# An antibody Fv against a Paenibacillus HNH endonuclease

The target is an HNH endonuclease from Paenibacillus, possibly a single domain of the full protein. The site combines helix and loop surfaces and mixes hydrophobic side chains with acidic and polar ones.

Target sequence: MDPSEDRCECCGRSGVETTIHHLTPKEYGGVKLPTALLCIPCHRHIHHLFTNKQLIDLELTTISALQLNPAMQSFIRWIRKTPPGTIPKSRKSRNVRRRR

Starting antibody Fv, heavy (VH) and light (VL) chains: VH: EVQLQESGPSLVKPSQTLSLTCSVTGDSITYRHWSWIRKFPGNKLEYMGYILGERIRSYHPSLKSRISITRDTSKNQYYLQLNSVTTEDTATYYCARSYYGYWGQGTSVTVSS VL: DIVLTQSPATLSVTPGDSVSLSCRASQSVGKYLHWYQQKSHESPRLLIKYASTLVSGIPSRFSGSGSGTDFTLSINSVETEDFGMYFCQQIESMPRTFGGGTKLEIK

The predicted pose of the binder on its target:
Amino acid sequence: MDPSEDRCECCGRSGVETTIHHLTPKEYGGVKLPTALLCIPCHRHIHHLFTNKQLIDLELTTISALQLNPAMQSFIRWIRKTPPGTIPKSRKSRNVRRRR
Amino acid sequence: EVQLQESGPSLVKPSQTLSLTCSVTGDSITYRHWSWIRKFPGNKLEYMGYILGERIRSYHPSLKSRISITRDTSKNQYYLQLNSVTTEDTATYYCARSYYGYWGQGTSVTVSS
Amino acid sequence: DIVLTQSPATLSVTPGDSVSLSCRASQSVGKYLHWYQQKSHESPRLLIKYASTLVSGIPSRFSGSGSGTDFTLSINSVETEDFGMYFCQQIESMPRTFGGGTKLEIK
């Protein structure tokens, strides 16, 4: 299979290399629950924004929930301007800096 | 279309256990957060807790000693058990998938001798 | 627990008036605040999520604003079907908590 034809389920860009994201973190039993295919920048950014406990508590365990989250929307708008073959440096959002 | 419906007794005596069922159609209970919420007389809402997957439960701290939320995926149902009820537990009980705004119709429970 | 204080407790208005309902959090909840409407004998209805995102199917006369500790639900030109209870809810911290509600009633 040609990774360059993949589509990121989070940002919607096509022609990106994707990785498997467990929508419910594996440490909370998510290995038996649904996954999503995300481009490397989206997958990395989710883990920069949110701890695993935050993913659970904020109910960020579906793609639609991630896409509606204000911090993720900010990142998605930004990454959609980036060519599919580029893996930019991650950016942290203000959402992560004070979350418990 | 996602629908939730609560069922269970409308009257429970003090010190007994309140047991409610939420029956879900139009979605699988397997992988989303499924919640119980209650509304007291006087319009005060309380988030009681949720269940996610096989092992994840989260309960309001004031209820932790007497609440249990469980599920049966083969019936697509999840359950509330509240032990040792008092008159202060008189409320309308809702099941909800509140992230997307789906709620059951609510079931009124009175705790009275 | 994060306490949400809604004001006023009751707001009496005539249809056509524009109103604002306040929700104040005891500590910052960022944008993690939702607004619900509940009419008599009905279940709560989600109106606004994440402080300002209007839910699909909710009339555009509803809007939300704020972040951190101070939040506002606005209704532009109240209609007769808008009377009922309004609740804010924070989901930033467990336990999730609701405000005490504002009753919107006909004058």

Numbering runs sequentially along each chain and follows no antibody scheme. All structures and binding outcomes here are computational estimates, and none has been measured.

At the start, the target's Ile56 to Glu59 stretch lies between the antibody chains. The heavy chain also reaches target Tyr28 and Pro34, while the light chain covers target Asn69 and Pro70. Each candidate is built on and compared with the baseline, the best design so far.

## Around target Ile56 to Glu59 and Pro70

The first candidate combines light Y50Q and light M94Y, and is predicted to bind much more weakly. Light Tyr50 originally rests against target Asn69 and Pro70, and light Met94 against target Asp57. The mutant cannot be placed reliably on the target. Losing a flat ring or replacing a flexible chain with a bulky one could each be responsible.

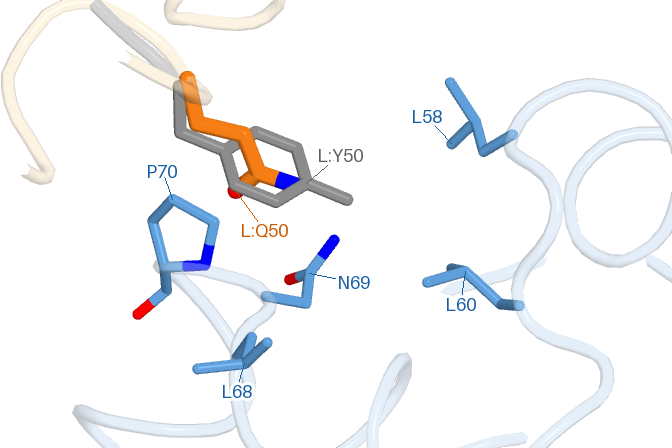
Light Y50Q overlaid on the baseline pose near target Leu68, Asn69 and Pro70, with the old side chain gray, the new one orange and target residues blue. These views use one predicted model apiece and draw its polar contacts as dashes; the text follows the consensus of the predictions, so the two can differ.

With heavy H33W and light R96L, predicted affinity is far lower. In the baseline, heavy His33 hydrogen-bonds to the backbone of target Ile56 and touches Glu59 and Thr61. Light Arg96 hydrogen-bonds to the backbone of target Asp57 and forms a salt bridge with Glu59. Tryptophan is much larger than histidine, and leucine can make neither of arginine's bonds. No convincing complex emerges, and the two effects cannot be separated.

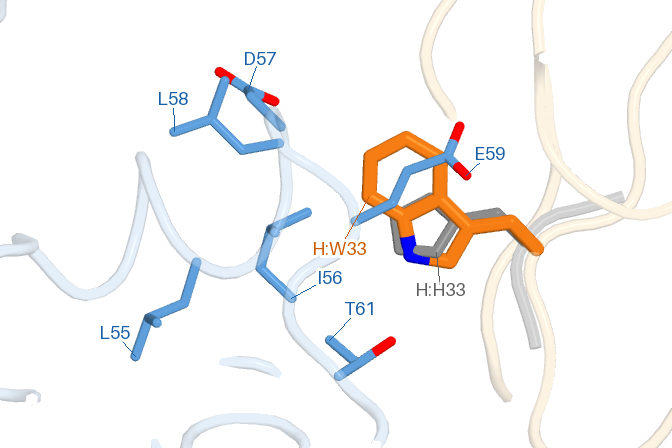
Heavy H33W overlaid on the baseline pose beside target Ile56, Glu59 and Thr61.

Light E92K leaves predicted binding about the same. Glutamate and lysine both only graze target Leu58, which suggests that charge matters little at this position.

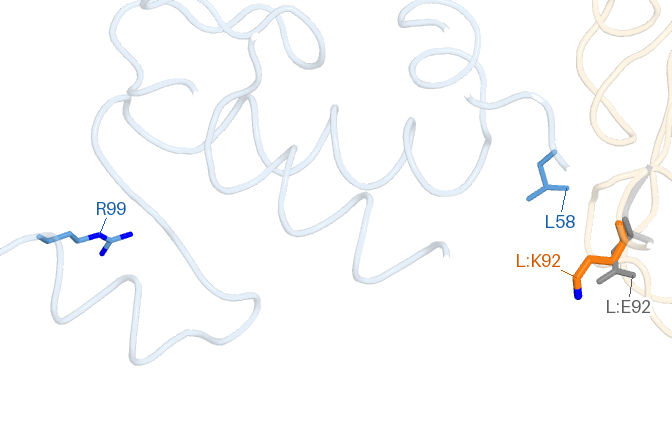
Light E92K with target Leu58 and Arg99.

Heavy E54V together with light Y32L is expected to hurt. Heavy Glu54 has no lasting contact, whereas light Tyr32 lies against target Leu58 and hydrogen-bonds to Asn69. Leucine lacks both the ring and the hydroxyl, making it the likelier cause, but it is not tested alone and the mutant's placement is uncertain.

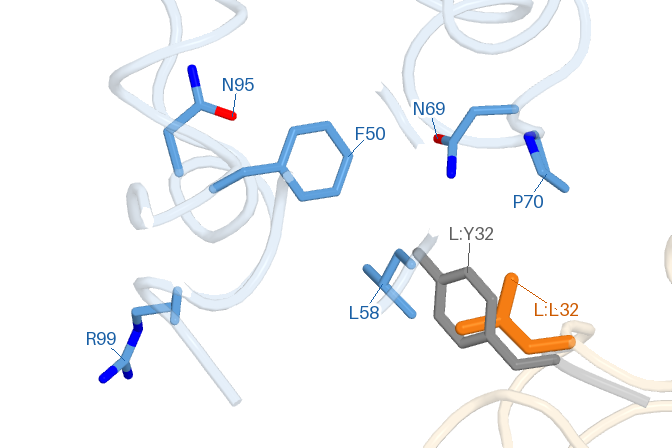
Light Y32L among target Phe50, Leu58, Asn69 and Pro70.

Heavy S98T makes no appreciable difference to predicted affinity. Either small hydroxyl side chain just brushes target Glu59. Elsewhere, heavy Arg97 gains a salt bridge with that glutamate, and light Lys49 and Ile91 meet target Leu68 and Leu58, respectively. Extra contacts in a model need not mean a better design, and the baseline stays.

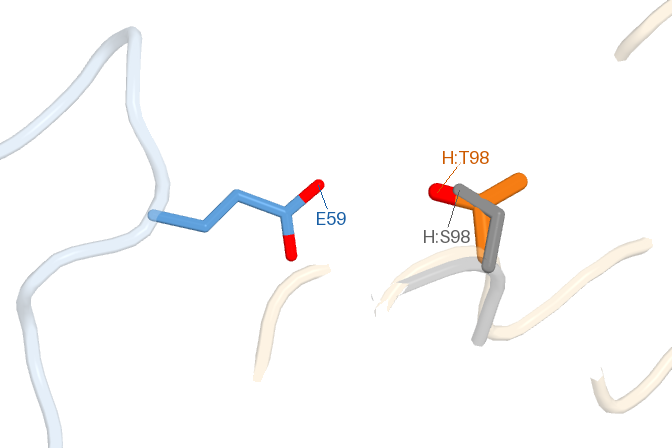
Heavy S98T next to target Glu59.

The light M94Q candidate is predicted to bind more weakly. Methionine's contact with target Asp57 gives way to an uncertain pose. Glutamine is similar in length but more polar, so this position may need nonpolar packing even beside an acidic residue.

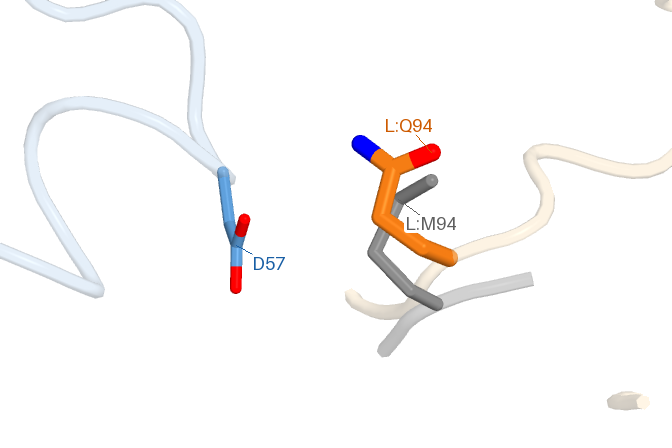
Light M94Q beside target Asp57.

Predicted affinity is much lower for heavy R55L with light R96H, and no dependable pose is found. Heavy Arg55 has no regular partner in the baseline, so suspicion falls on light position 96. Histidine is shorter than arginine and usually neutral, a poor substitute for bridging target Asp57 and Glu59.

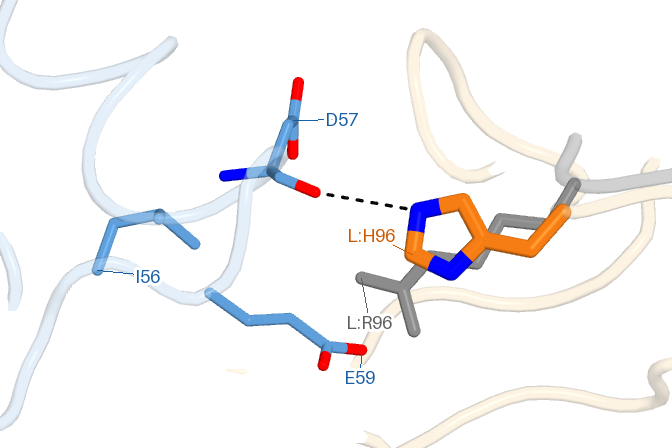
Light R96H facing target Ile56, Asp57 and Glu59.

On its own, light R96N is expected to hurt badly. Asparagine can donate hydrogen bonds but has neither the reach nor the charge to pair with target Glu59 as arginine does, and the pose again becomes uncertain. All three replacements suggest a need for a long, positive side chain.

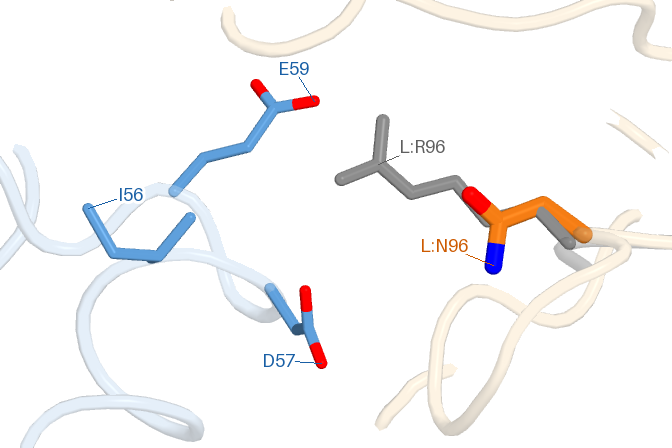
Light R96N overlaid on the baseline pose near target Ile56, Asp57 and Glu59.

Heavy H33F gives a candidate predicted to bind far more weakly, with no settled position on the target. Phenylalanine keeps a ring but cannot hydrogen-bond to the backbone of target Ile56. Taken with the tryptophan candidate, this suggests that both histidine's compact size and its polar nitrogens matter.

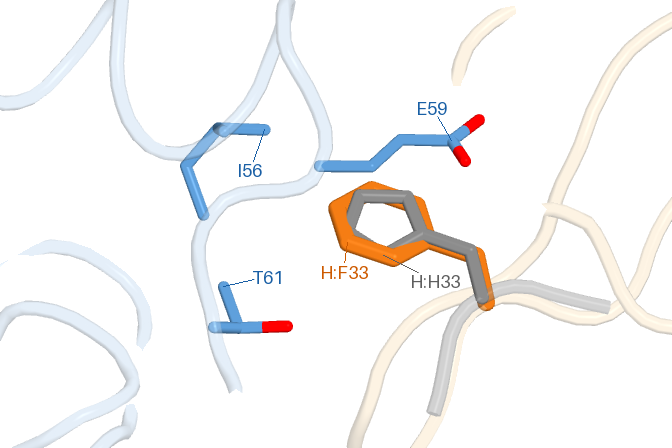
Heavy H33F beside target Ile56, Glu59 and Thr61.

## The target's Thr24 to Gly29 loop and the interface rim

Heavy I56T is expected to help, and it becomes the baseline. The isoleucine packs against target Tyr28 and Ile56, while threonine instead hydrogen-bonds to the Tyr28 backbone. Threonine keeps a branched shape and adds a hydroxyl, which plausibly suits a loop with exposed backbone groups.

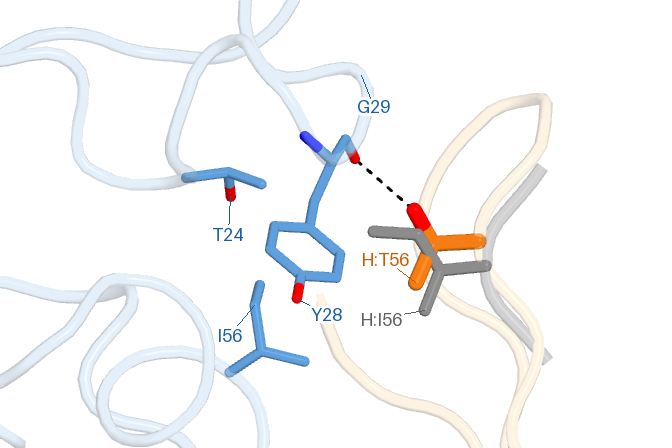
Heavy I56T near target Thr24, Tyr28, Gly29 and Ile56.

The candidate with heavy L52Y and light K31L is predicted to bind more tightly, and both mutations are kept. Heavy Leu52 scarcely reaches target Thr24 and Ile56. Tyrosine packs against both, extends to Thr61 and hydrogen-bonds to Thr24. Light Leu31 sits against target Pro70, which lysine only skims.

Meanwhile, heavy Tyr50 gains a hydrogen bond to target Asp57, and heavy Thr56 loses its bond to target Tyr28. Better filling of the interface is a reasonable explanation, though neither mutation can take sole credit.

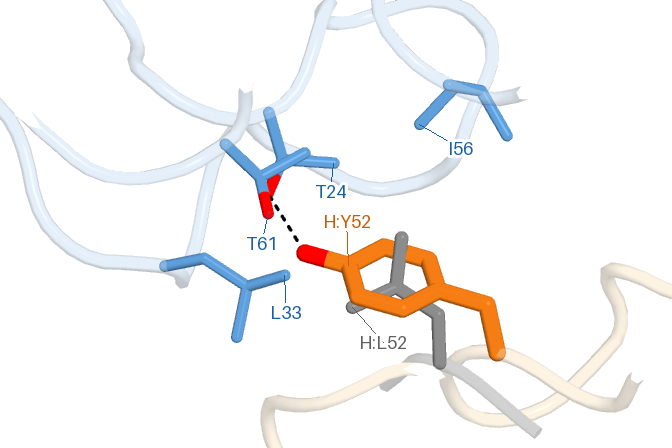
Heavy L52Y among target Thr24, Leu33, Ile56 and Thr61.

Predicted affinity is higher with heavy Y99L, which joins the baseline. Tyrosine here touches target Glu59 and Ala65, and leucine retains only Glu59. The smaller side chain may fit more easily, but the contacts do not explain the gain.

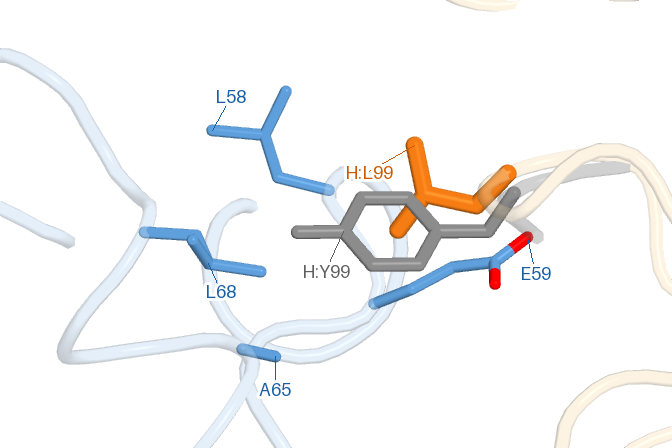
Heavy Y99L near target Leu58, Glu59, Ala65 and Leu68.

Heavy T56I with light L31Q is predicted to bind about as well as the baseline and is not adopted. Isoleucine restores packing on target Tyr28 and Ile56, which threonine only grazes at this stage. Glutamine covers target Pro70 as leucine does. Threonine's earlier advantage may depend on its neighbors, or the two mutations may offset each other.

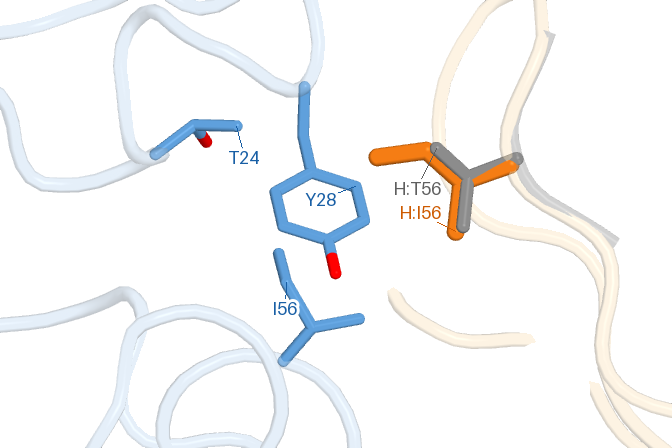
Heavy T56I with target Thr24, Tyr28 and Ile56.

Light S93W has little effect on predicted affinity, so serine remains. Neither residue holds a contact with the target, and the added bulk apparently finds no surface to cover.

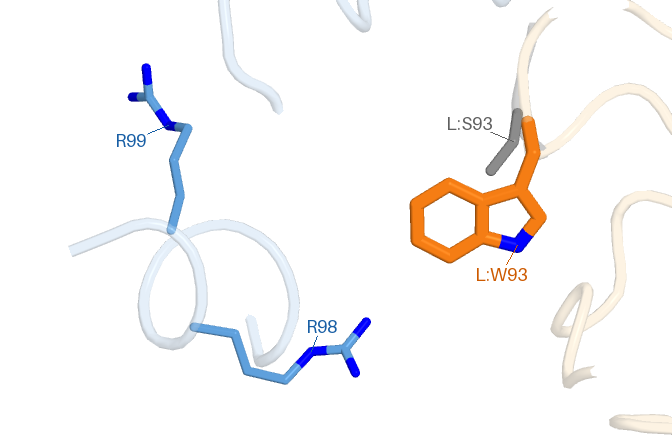
Light S93W with target Arg98 and Arg99.

Together, heavy R32H and heavy G53N are expected to help, and both enter the baseline. Histidine gives up arginine's faint contact with target Thr62. Asparagine hydrogen-bonds to the backbone of target Tyr28, where glycine has no contact. Heavy Arg55 now meets target Gly29, and heavy His33 and Thr56 take over packing on target Ile56 from heavy Tyr50. A better grip on the loop is a plausible cause, although neither mutation is tested alone.

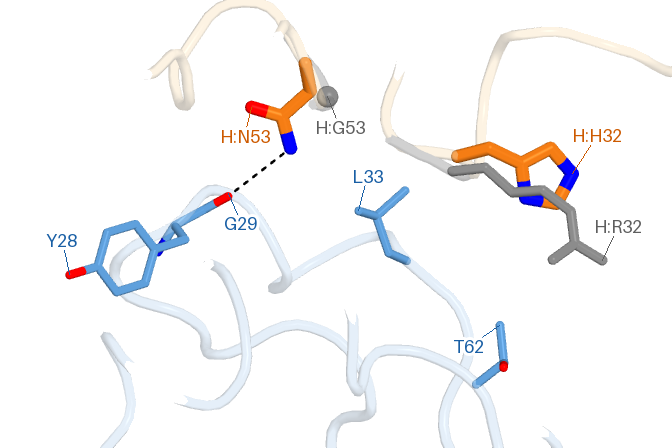
Heavy G53N and R32H with target Tyr28, Gly29, Leu33 and Thr62.

Pairing heavy Y52L with light M94R makes predicted affinity much lower. Leucine loses tyrosine's hydrogen bond to target Thr24 and its close packing. Arginine keeps methionine's contact with target Asp57 and adds a salt bridge, but it also brings positive charge near target Lys53.

Heavy Tyr100 gains hydrogen bonds to target Thr62 and Ser64, while heavy Tyr50 loses its bond to target Asp57 and packing on target Ile56 thins. Lost packing and charge repulsion may both outweigh the new bonds.

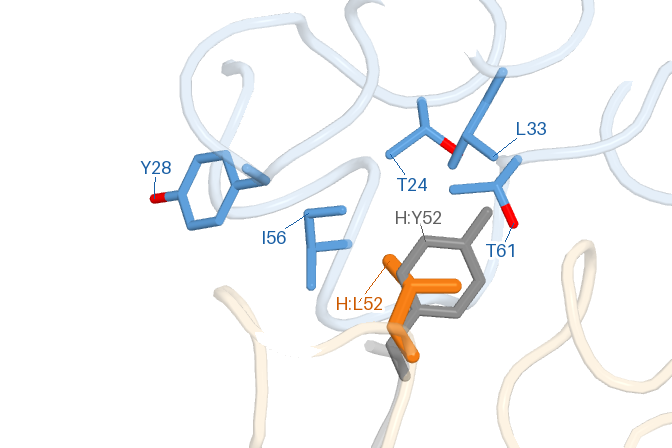
Heavy Y52L among target Thr24, Tyr28, Ile56 and Thr61.

Heavy T56F plus light M94Y is predicted to bind much more weakly. Baseline heavy Thr56 again has its hydrogen bond to the target Tyr28 backbone. Phenylalanine forfeits it while spreading its contacts beyond Tyr28 and Ile56 to Lys53 and Asp57. Light Tyr94 loses methionine's contact with target Asp57. Either change could be costly, though every candidate that replaces light Met94 fares worse.

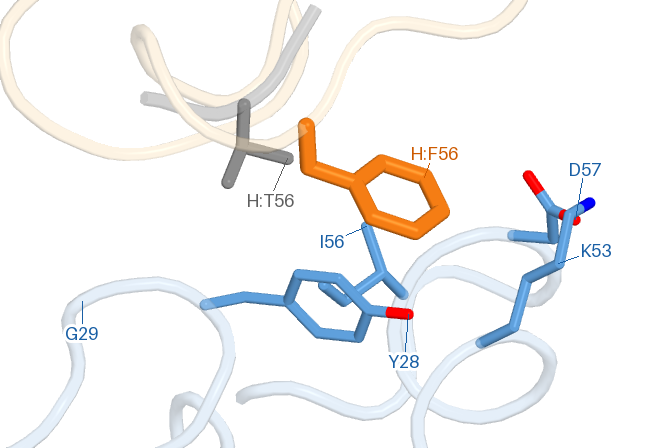
Heavy T56F beside target Tyr28, Lys53, Ile56 and Asp57.

## The interface as a whole

The best design carries heavy R32H, L52Y, G53N, I56T and Y99L, plus light K31L. It is predicted to bind much more tightly than the starting Fv, and its interface is modelled with confidence.

Final sequences: VH: EVQLQESGPSLVKPSQTLSLTCSVTGDSITYHHWSWIRKFPGNKLEYMGYIYNERTRSYHPSLKSRISITRDTSKNQYYLQLNSVTTEDTATYYCARSLYGYWGQGTSVTVSS VL: DIVLTQSPATLSVTPGDSVSLSCRASQSVGLYLHWYQQKSHESPRLLIKYASTLVSGIPSRFSGSGSGTDFTLSINSVETEDFGMYFCQQIESMPRTFGGGTKLEIK

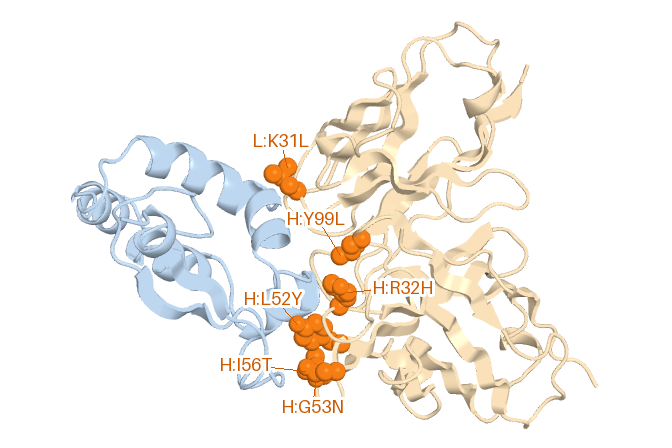
The final complex, with the target pale blue, the binder pale orange and side chains that differ from the start as orange spheres.

The predictions favor a core built around target Ile56 to Glu59: compact, hydrogen-bonding heavy His33, long, positive light Arg96 and flexible, nonpolar light Met94. With less direct evidence, they favor keeping light Tyr32 and Tyr50 over target Leu58, Asn69 and Pro70.

Toward target Thr24 and Tyr28, the preferred combination is a large ring with a hydroxyl at heavy 52 and small polar side chains at heavy 53 and 56. Leucine is preferred to tyrosine at heavy 99, while light 92, light 93 and heavy 98 tolerate the mutations tried. The predictions argue against removing the charge at light 96, enlarging the ring at heavy 33, or placing polar, charged or aromatic side chains at light 94.